# Shaping a minibinder against Cgi121

The target is Cgi121, a subunit of the KEOPS complex, from Methanosarcinaceae, and the binder is a 78-residue miniprotein. Every structure and outcome here is a model's prediction, and none has been checked in the laboratory.

Target sequence: MNTDEISILSGRFLIDDLPVFLQSLNDFSSKHNIKIQGFDARKIIDIDHLLFSIHRARESFSNGVNEAKDIGLEVLRFSSGQRKIDKSFSMGLIQGENRSVFVFFGASEECVQKAENAFKAEFGLSDFPEISPEEKKPFLMKQFDITEDELQTVGETRIKDLVLERVALVDVTR

Starting design: SLSINDRLMLAGYKIRFFVKKKFPKIITPEERAKLDELHKEITKVVNDPKATLEEKEKVEEKALKYVEKLEEKVKKAQ

Co-folded model of the target and the binder:
């Protein structure tokens, strides 16, 4: 499947049954011939976080060293700062109320745009106000294992640099 | 901190995001052509084994400055 094009959509919604919802996502993806990955918006610092993670995931596939076989899961892995796929699900959708970012991957701009529009219509997404940096901070620190001491050392305004560094180093650590 | 090539590739992805999508009503044809030109410059310098760090940093600075200008334009229009 050609996944050269992306589209990004944010939305708030309620998941009553996570396995059923994930199956619905999978069915939608197959129907529209795309890939979709959902992310917890509280743990995405900004669009640069997602775009860099996409870059790293595509590089991983190009070099044949990808851990996930699906581009969406590989992006989830890098965005989470986790080397192991099972730990990267902490960045994903949860049971209950979600404020999410979805990335659509497809063969063309038309394909991903049509899929995004169909997704909005089918899945009952509503808008949500941008999540403040203050609200995101504790989620980011827990997700990326950032301590108060580390943040004080580099400066409070540098939390984005720490997140991006974690993404950059996913496959480097031992 | 990210390597210079990682930073250039991130800048390139940001340009592709603007060129291909979200703001066709806000971004003029001239601005889109400039974004395309900047993307080509990034690709060229990343793939040039003779490109110096200084040359790469200049391309990065030019691309990011222009993208930031367009991001600001989009925010004002919304």
């Amino acid at each position: 499947m050609n996944t050269d094009e992306i589209s990004i959509l944010s939305g708030r919604f309620l998941i009553d049954d996570l396995p059923v919802f994930l199956q619905s996502l999978n069915d939608f993806s197959s129907k529209h011939n795309i890939k979709i990955q959902g992310f917890d918006a509280r743990k995405i610092i900004d669009i640069d976080h997602l775009l860099f993670s996409i870059h790293r995931a595509r590089e991983s596939f190009s070099n044949g060293v990808n851990e996930a076989k699906d581009i969406g899961l590989e992006v989830l892995r890098f965005s989470s700062g986790q080397r192991k796929i099972d730990k990267s699900f902490s960045m994903g959708l949860i049971q209950g109320e979600n404020r999410s970012v979805f990335v659509f991957f497809g063969a063309s701009e038309e394909c991903v745009q049509k899929a995004e529009n169909a997704f909005k219509a089918e899945f009952g997404l509503s808008d949500f106000p941008e999540i403040s940096p203050e609200e995101k901070k504790p989620f980011l620190m827990k997700q990326f294992d950032i301590t108060e001491d580390e943040l004080q050392t580099v400066g409070e305004t540098r939390i984005k640099d720490l997140v991006l560094e974690r993404v950059a180093l996913v496959d480097v650590t031992r | 901190s990210l390597s210079i090539n990682d930073r250039l590739m991130l800048a390139g992805y940001k340009i592709r995001f603007f060129v291909k999508k979200k703001f066709p009503k806000i971004i003029t044809p001239e601005e889109r052509a400039k974004l395309d030109e900047l993307h080509k410059e990034i690709t060229k310098v990343v793939n040039d084994p003779k490109a110096t760090l200084e040359e790469k940093e200049k391309v990065e600075e030019k691309a990011l400055k222009y993208v930031e200008k367009l991001e600001e334009k989009v925010k004002k229009a919304q």

The binder lays its first helix along a helix of the target. Binder L10 rests on target D48, L51 and F52, while K14 touches L51 and forms a salt bridge with D48. Binder M9 and Y13 lie against target H55. Toward one end, binder F17 meets target I8 and I47, and K20 pairs with target E5. At the other, binder L2 reaches from a loop to target F52 and L164.

Each variant is made from the running best and compared with it. Substitutions always refer to the binder.

## Helix 1 along D48, L51 and H55

The first variant combines K14E with A77S and ranks lower than the start. The model cannot place it confidently on the target. Glutamate puts a negative charge where lysine paired with target D48, so repulsion is a plausible cause. Binder A77, in helix 3, had no stable contact, though its substitution is not tested separately.

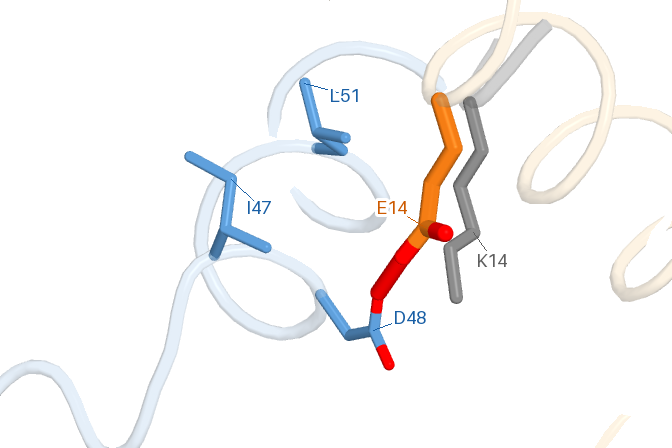
K14E near target I47, D48 and L51, with the old side chain gray, the new one orange and the target's residues blue. Each close-up shows one of several predicted models, with close polar atoms joined by dashes; only those that persist from model to model count as bonds in the text.

For Y13E, the predicted effect is strongly positive, and this variant becomes the running best. Both tyrosine and glutamate lie against target H55, so the contacts do not explain the gain. A slimmer, flexible side chain with a polar tip may suit this spot better than an aromatic ring.

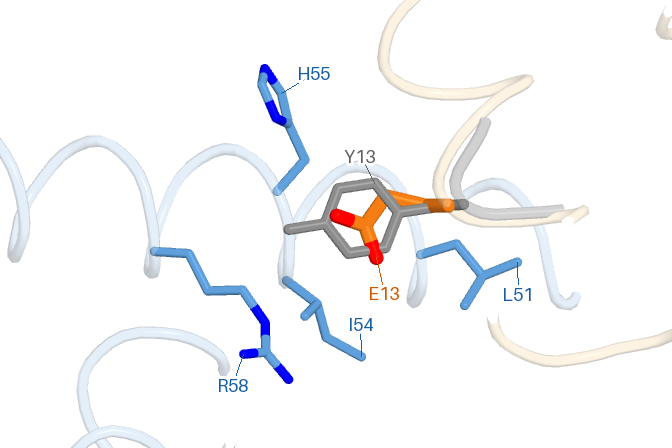
Y13E beside target L51, I54, H55 and R58.

Together, K14Y, F17H and F18I make the design less likely to bind, by the model. Binder Y14 keeps target L51 but loses D48. Binder F17 covered target I6, I8, I47 and L51 in the running best, whereas the more polar histidine touches only I6. Binder I18 now reaches target I47, and K21 hydrogen-bonds to the backbone of target I6, but these additions apparently do not make up for the losses.

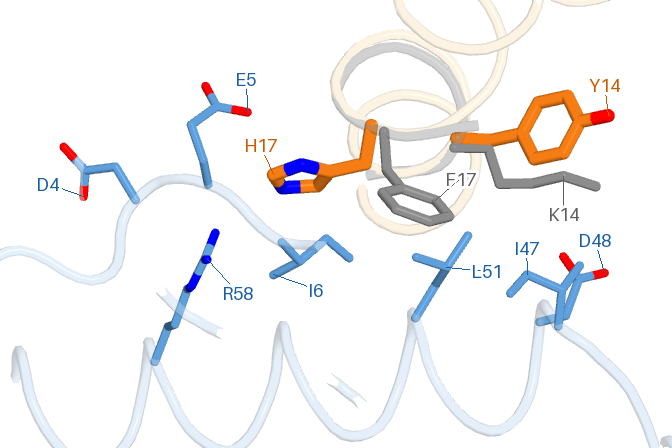
F17H and K14Y among target I6, I47, D48 and L51.

L10K ranks far lower, and the model finds no reliable placement for it. Leucine sat against target D48, L51 and F52. Although lysine could in principle pair with D48, it probably brings a charge into a largely nonpolar patch, where shedding water is costly.

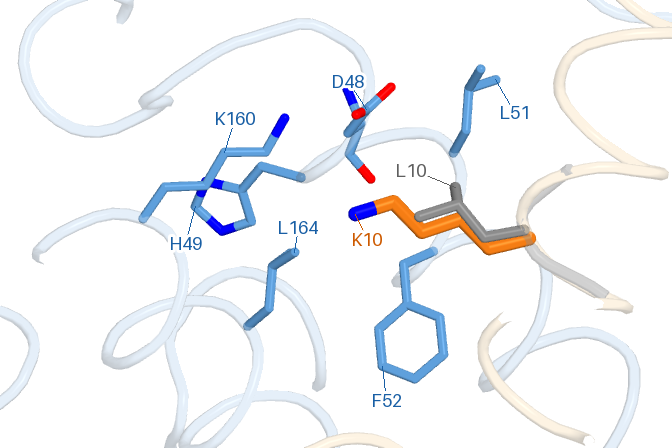
L10K, overlaid on the earlier design's pose, with target D48, L51 and F52.

The combination of D6E, E13N and R16E has a strongly negative predicted effect. Its position on the target is uncertain. In the running best, binder D6 touches target F52 and pairs with R56, E13 lies on target H55, and R16 hydrogen-bonds to the backbone of target D4. Lengthening the first, shortening the second or reversing the charge of the third could each contribute.

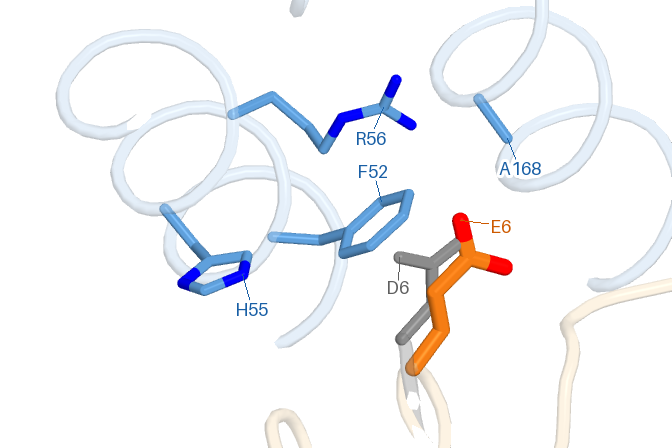
D6E beside target F52, H55 and R56.

K14R alone leaves the ranking essentially unchanged, so lysine stays. Arginine preserves the salt bridge with target D48 but gives up lysine's close packing against D48 and L51. In this background, keeping the positive charge appears to be enough.

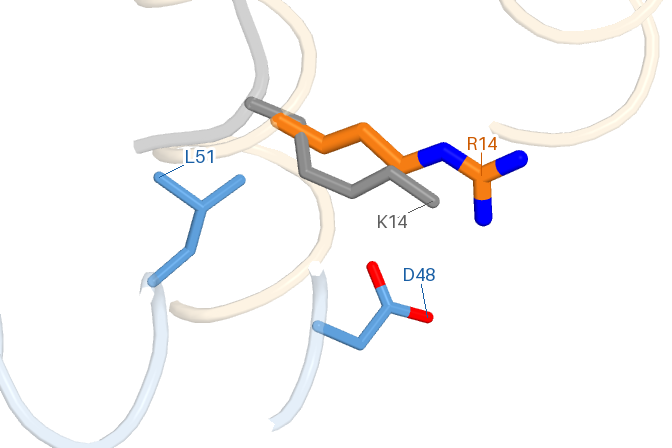
K14R with target D48 and L51.

With E13D and F18Y, the variant ranks lower. The shorter aspartate touches target L51 instead of H55, while binder position 18 still has no lasting contact. The whole binder shifts: D6 moves from target F52 to H55, and R16 pairs with target E5. Binder L2 loses target L164, and S1 loses its backbone hydrogen bond to target E165. This loosening of the N-terminus may account for the drop, but neither substitution is isolated.

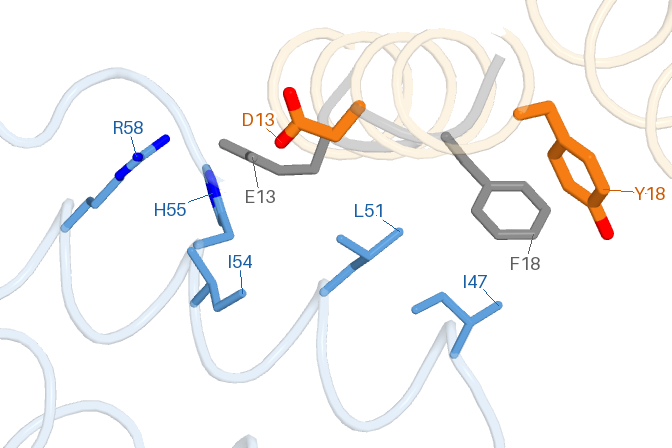
E13D and F18Y with target I47, L51, I54, H55 and R58.

## The flanks of helix 1 and the N-terminal loop

M9G paired with K58A is more likely to bind, by the model, and both are carried forward. Glycine only grazes target H55, where methionine rested against it. Binder E13 gains contact with target L51 and a salt bridge with target R58, although binder D6 now sits near the like charge of target E59. Removing methionine may let the helix settle differently. Binder position 58 lies in helix 3 without a stable contact, yet an indirect contribution remains possible.

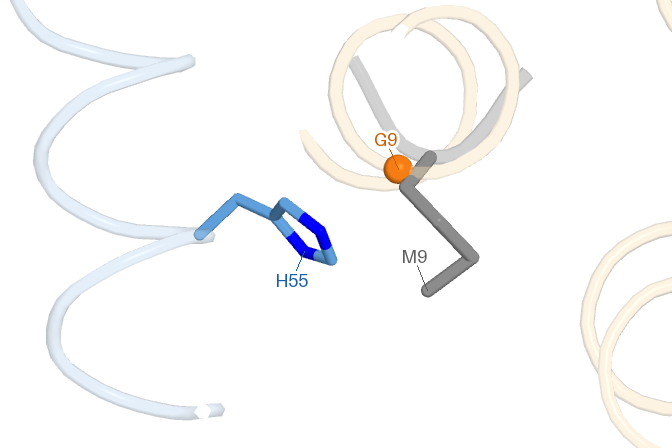
M9G next to target H55.

R16K with F17Y ranks about level with the running best and is not kept. Tyrosine covers the same target residues as phenylalanine: I6, I8, I47 and L51. Binder K16 lacks arginine's hydrogen bond to the backbone of target D4 and remains near the positive target R58, while binder K22 loses touch with target E109. Both substitutions seem tolerated, unless their effects cancel.

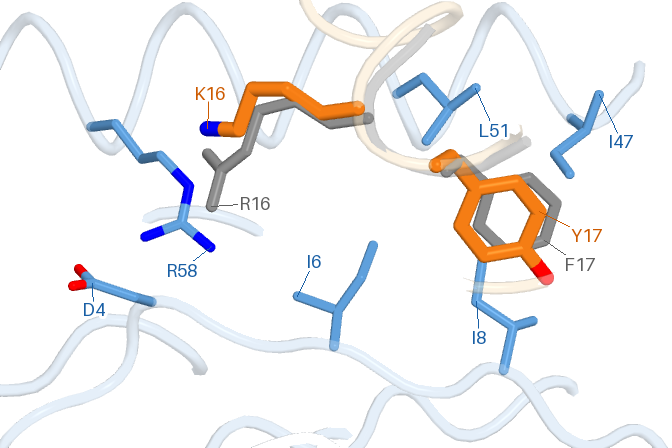
F17Y and R16K with target D4, I6, I8, I47, L51 and R58.

The predicted effect of S1F and L2T together is strongly negative. Binder F1 takes over the contacts that L2 made with target F52 and L164, and the smaller, polar T2 holds none. The backbone hydrogen bond from binder S1 to target E165 also disappears. Covering the same hydrophobic patch from a neighboring position does not seem to replace the original arrangement.

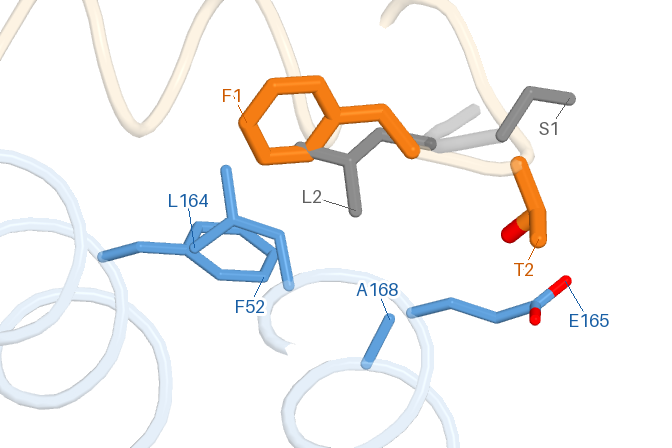
L2T and S1F near target F52, L164, E165 and A168.

## From I54 and R58 toward E5 and E109

A variant carrying E13R, F17Y and K20A ranks higher and becomes the running best. Binder R13 lies on target L51 and I54, giving up H55 and trading the salt bridge with target R58 for a nearby like charge. Binder Y17 keeps the ring's contacts, and A20 touches target E109 where lysine paired with target E5. Charge pairing does not explain this gain. Better packing might, but no single substitution can take the credit.

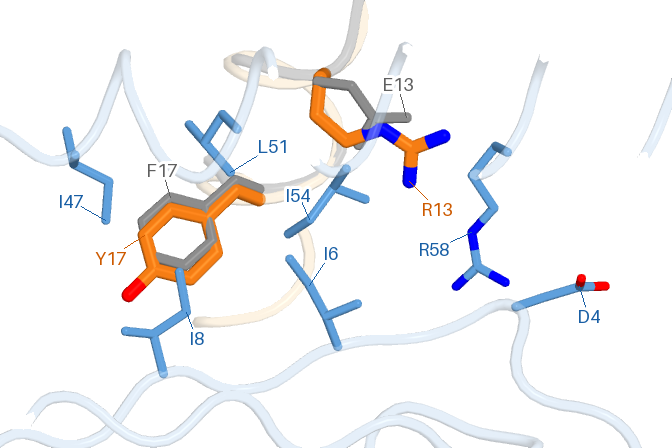
F17Y and E13R with target I6, I8, I47, L51, I54 and R58.

K14R combined with A20K is much less likely to bind, by the model. Binder R14 keeps the salt bridge with target D48 but loses the packing on D48 and L51. Binder K20 regains its bridge with target E5, while neither it nor K22 rests on target E109. Since K14R alone was neutral earlier, the longer side chain at position 20 is a suspect, although the background has since changed.

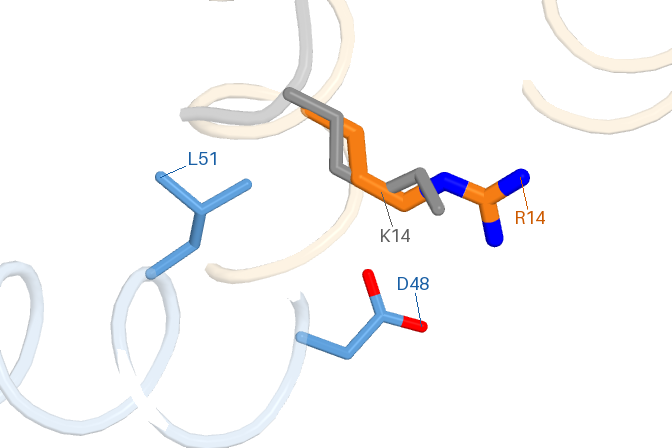
K14R beside target D48 and L51.

V19L has no appreciable predicted effect, and valine is retained. Either side chain only brushes target E109, so the extra carbon seems to find little to do at this edge of the interface.

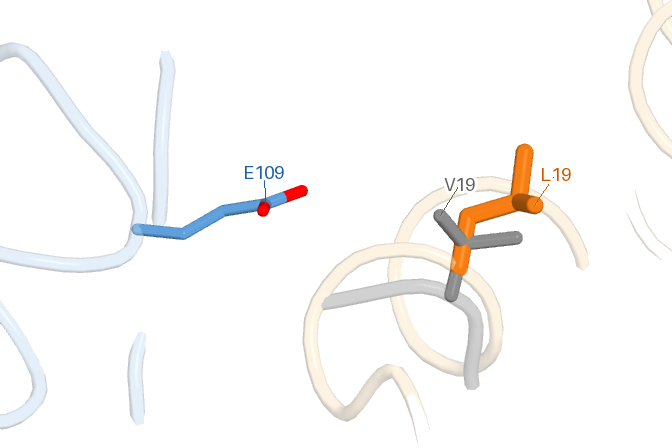
V19L near target E109.

Making R13E and K14R together lowers the ranking. Binder E13 keeps target L51 and I54, adds H55 and pairs with R58, and binder R32 gains a salt bridge with target E109. However, binder R14 touches only target L51, losing D48. Binder R16 loses the bridge it makes with target E5 in the running best and sits near target R58. The new charge pairs apparently do not compensate, so this result cannot settle which charge position 13 prefers.

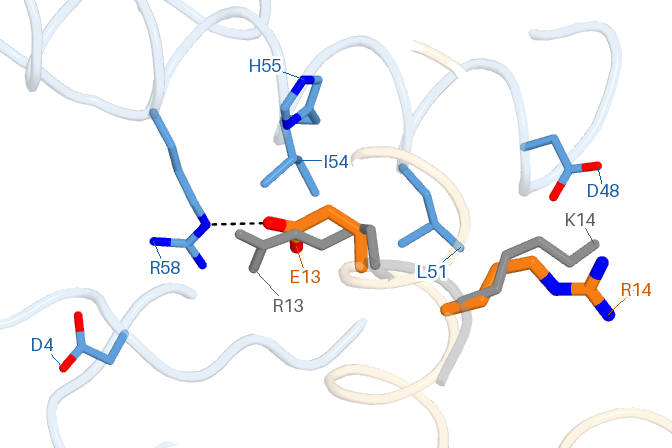
R13E and K14R with target D48, L51, I54, H55 and R58.

## Packing around F52, L51 and E109

L2F with K14R ranks far lower, and no dependable binding geometry emerges. Binder L2 fitted against target F52 and L164, and a larger, rigid ring may not fit there despite being hydrophobic. The accompanying substitution could also disturb the contacts with target D48 and L51.

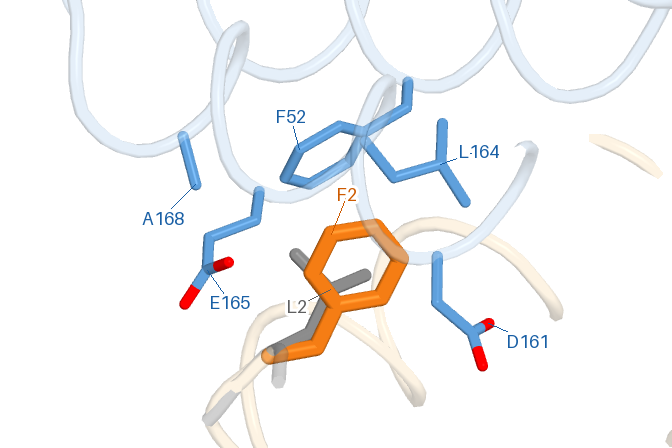
L2F, overlaid on the earlier design's pose, near target F52, L164 and E165.

For K14R with A20L, the predicted effect is strongly negative. Binder L20 touches target E109 as alanine did, but R14 makes only glancing contact with target D48 and L51 and forms no salt bridge. Both lysine and leucine at position 20 thus fare poorly against alanine, suggesting limited room. Each comes with K14R, however, so the inference is tentative.

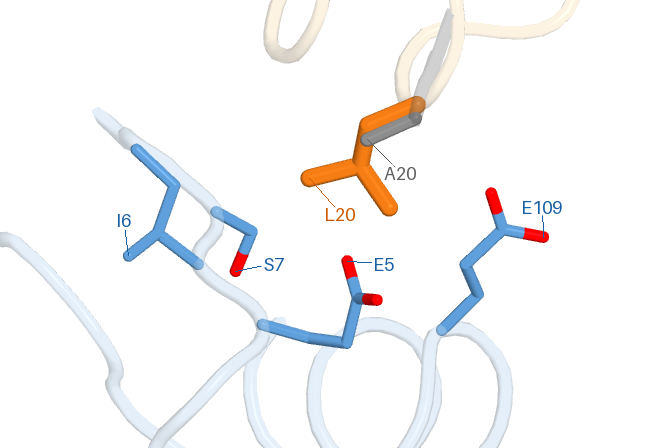
A20L among target E5, I6, S7 and E109.

G9S and L10I leave the design much less likely to bind, by the model. Binder S9 makes fuller contact with target H55, while I10 keeps target D48 and F52 but loses L51. Binder K22 also leaves target E109, and D6 no longer sits close to target E59. Isoleucine branches nearer the backbone than leucine and may fill this site less well, though serine could share responsibility.

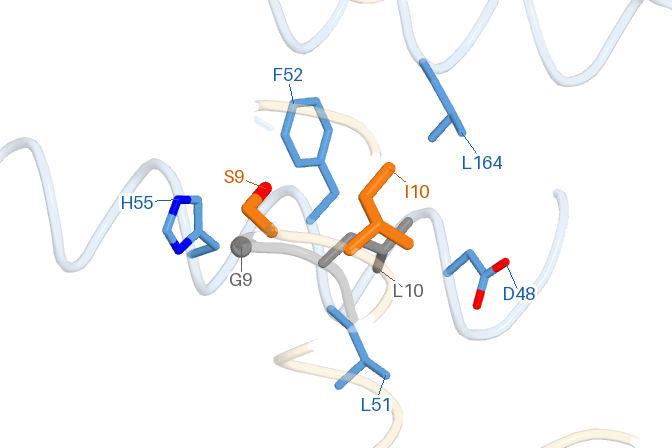
L10I and G9S with target D48, L51, F52 and H55.

## What Cgi121 asks of a binder

The best design overall carries M9G, Y13R, F17Y, K20A and K58A. It ranks far higher than the start, and its interface is predicted with confidence.

Final design: SLSINDRLGLAGRKIRYFVAKKFPKIITPEERAKLDELHKEITKVVNDPKATLEEKEAVEEKALKYVEKLEEKVKKAQ

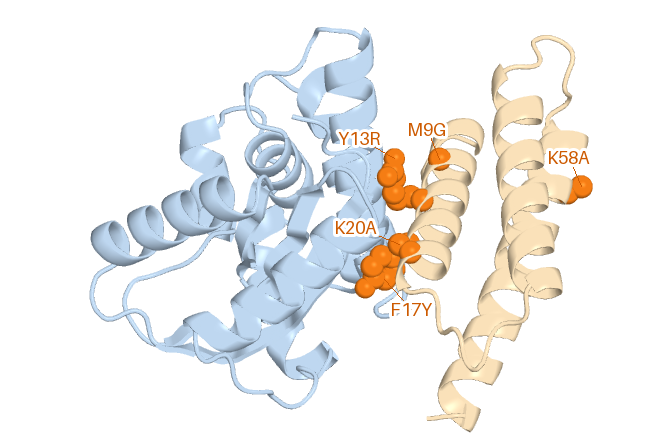
The whole final complex, with the target pale blue, the binder pale orange and side chains that differ from the start as orange spheres.

The predictions favor a hydrophobic stripe on the binder: leucine at position 2 against target F52 and L164, leucine at 10 against L51 and F52, and phenylalanine or tyrosine at 17 over I6, I8, I47 and L51. Beside it, they favor a positive side chain at 14 for target D48, with lysine the safer choice because it also packs on L51.

At binder position 13, long, flexible glutamate and arginine both appear in improved designs. Small residues at 9 and 20 accompany gains, though neither is tested alone. Around the rim, the final binder pairs D6 with target R56, R16 with E5 and K22 with E109, and the S1 backbone hydrogen-bonds to target E165.

The predictions argue most directly against lysine at binder position 10. From combined substitutions, they also caution against losing the positive charge at 14, reshaping either leucine, shortening position 13, placing histidine at 17 or adding bulk at 20. A new salt bridge alone is a poor guide, and the model tends to favor designs that preserve the central packing and the pairing with target D48.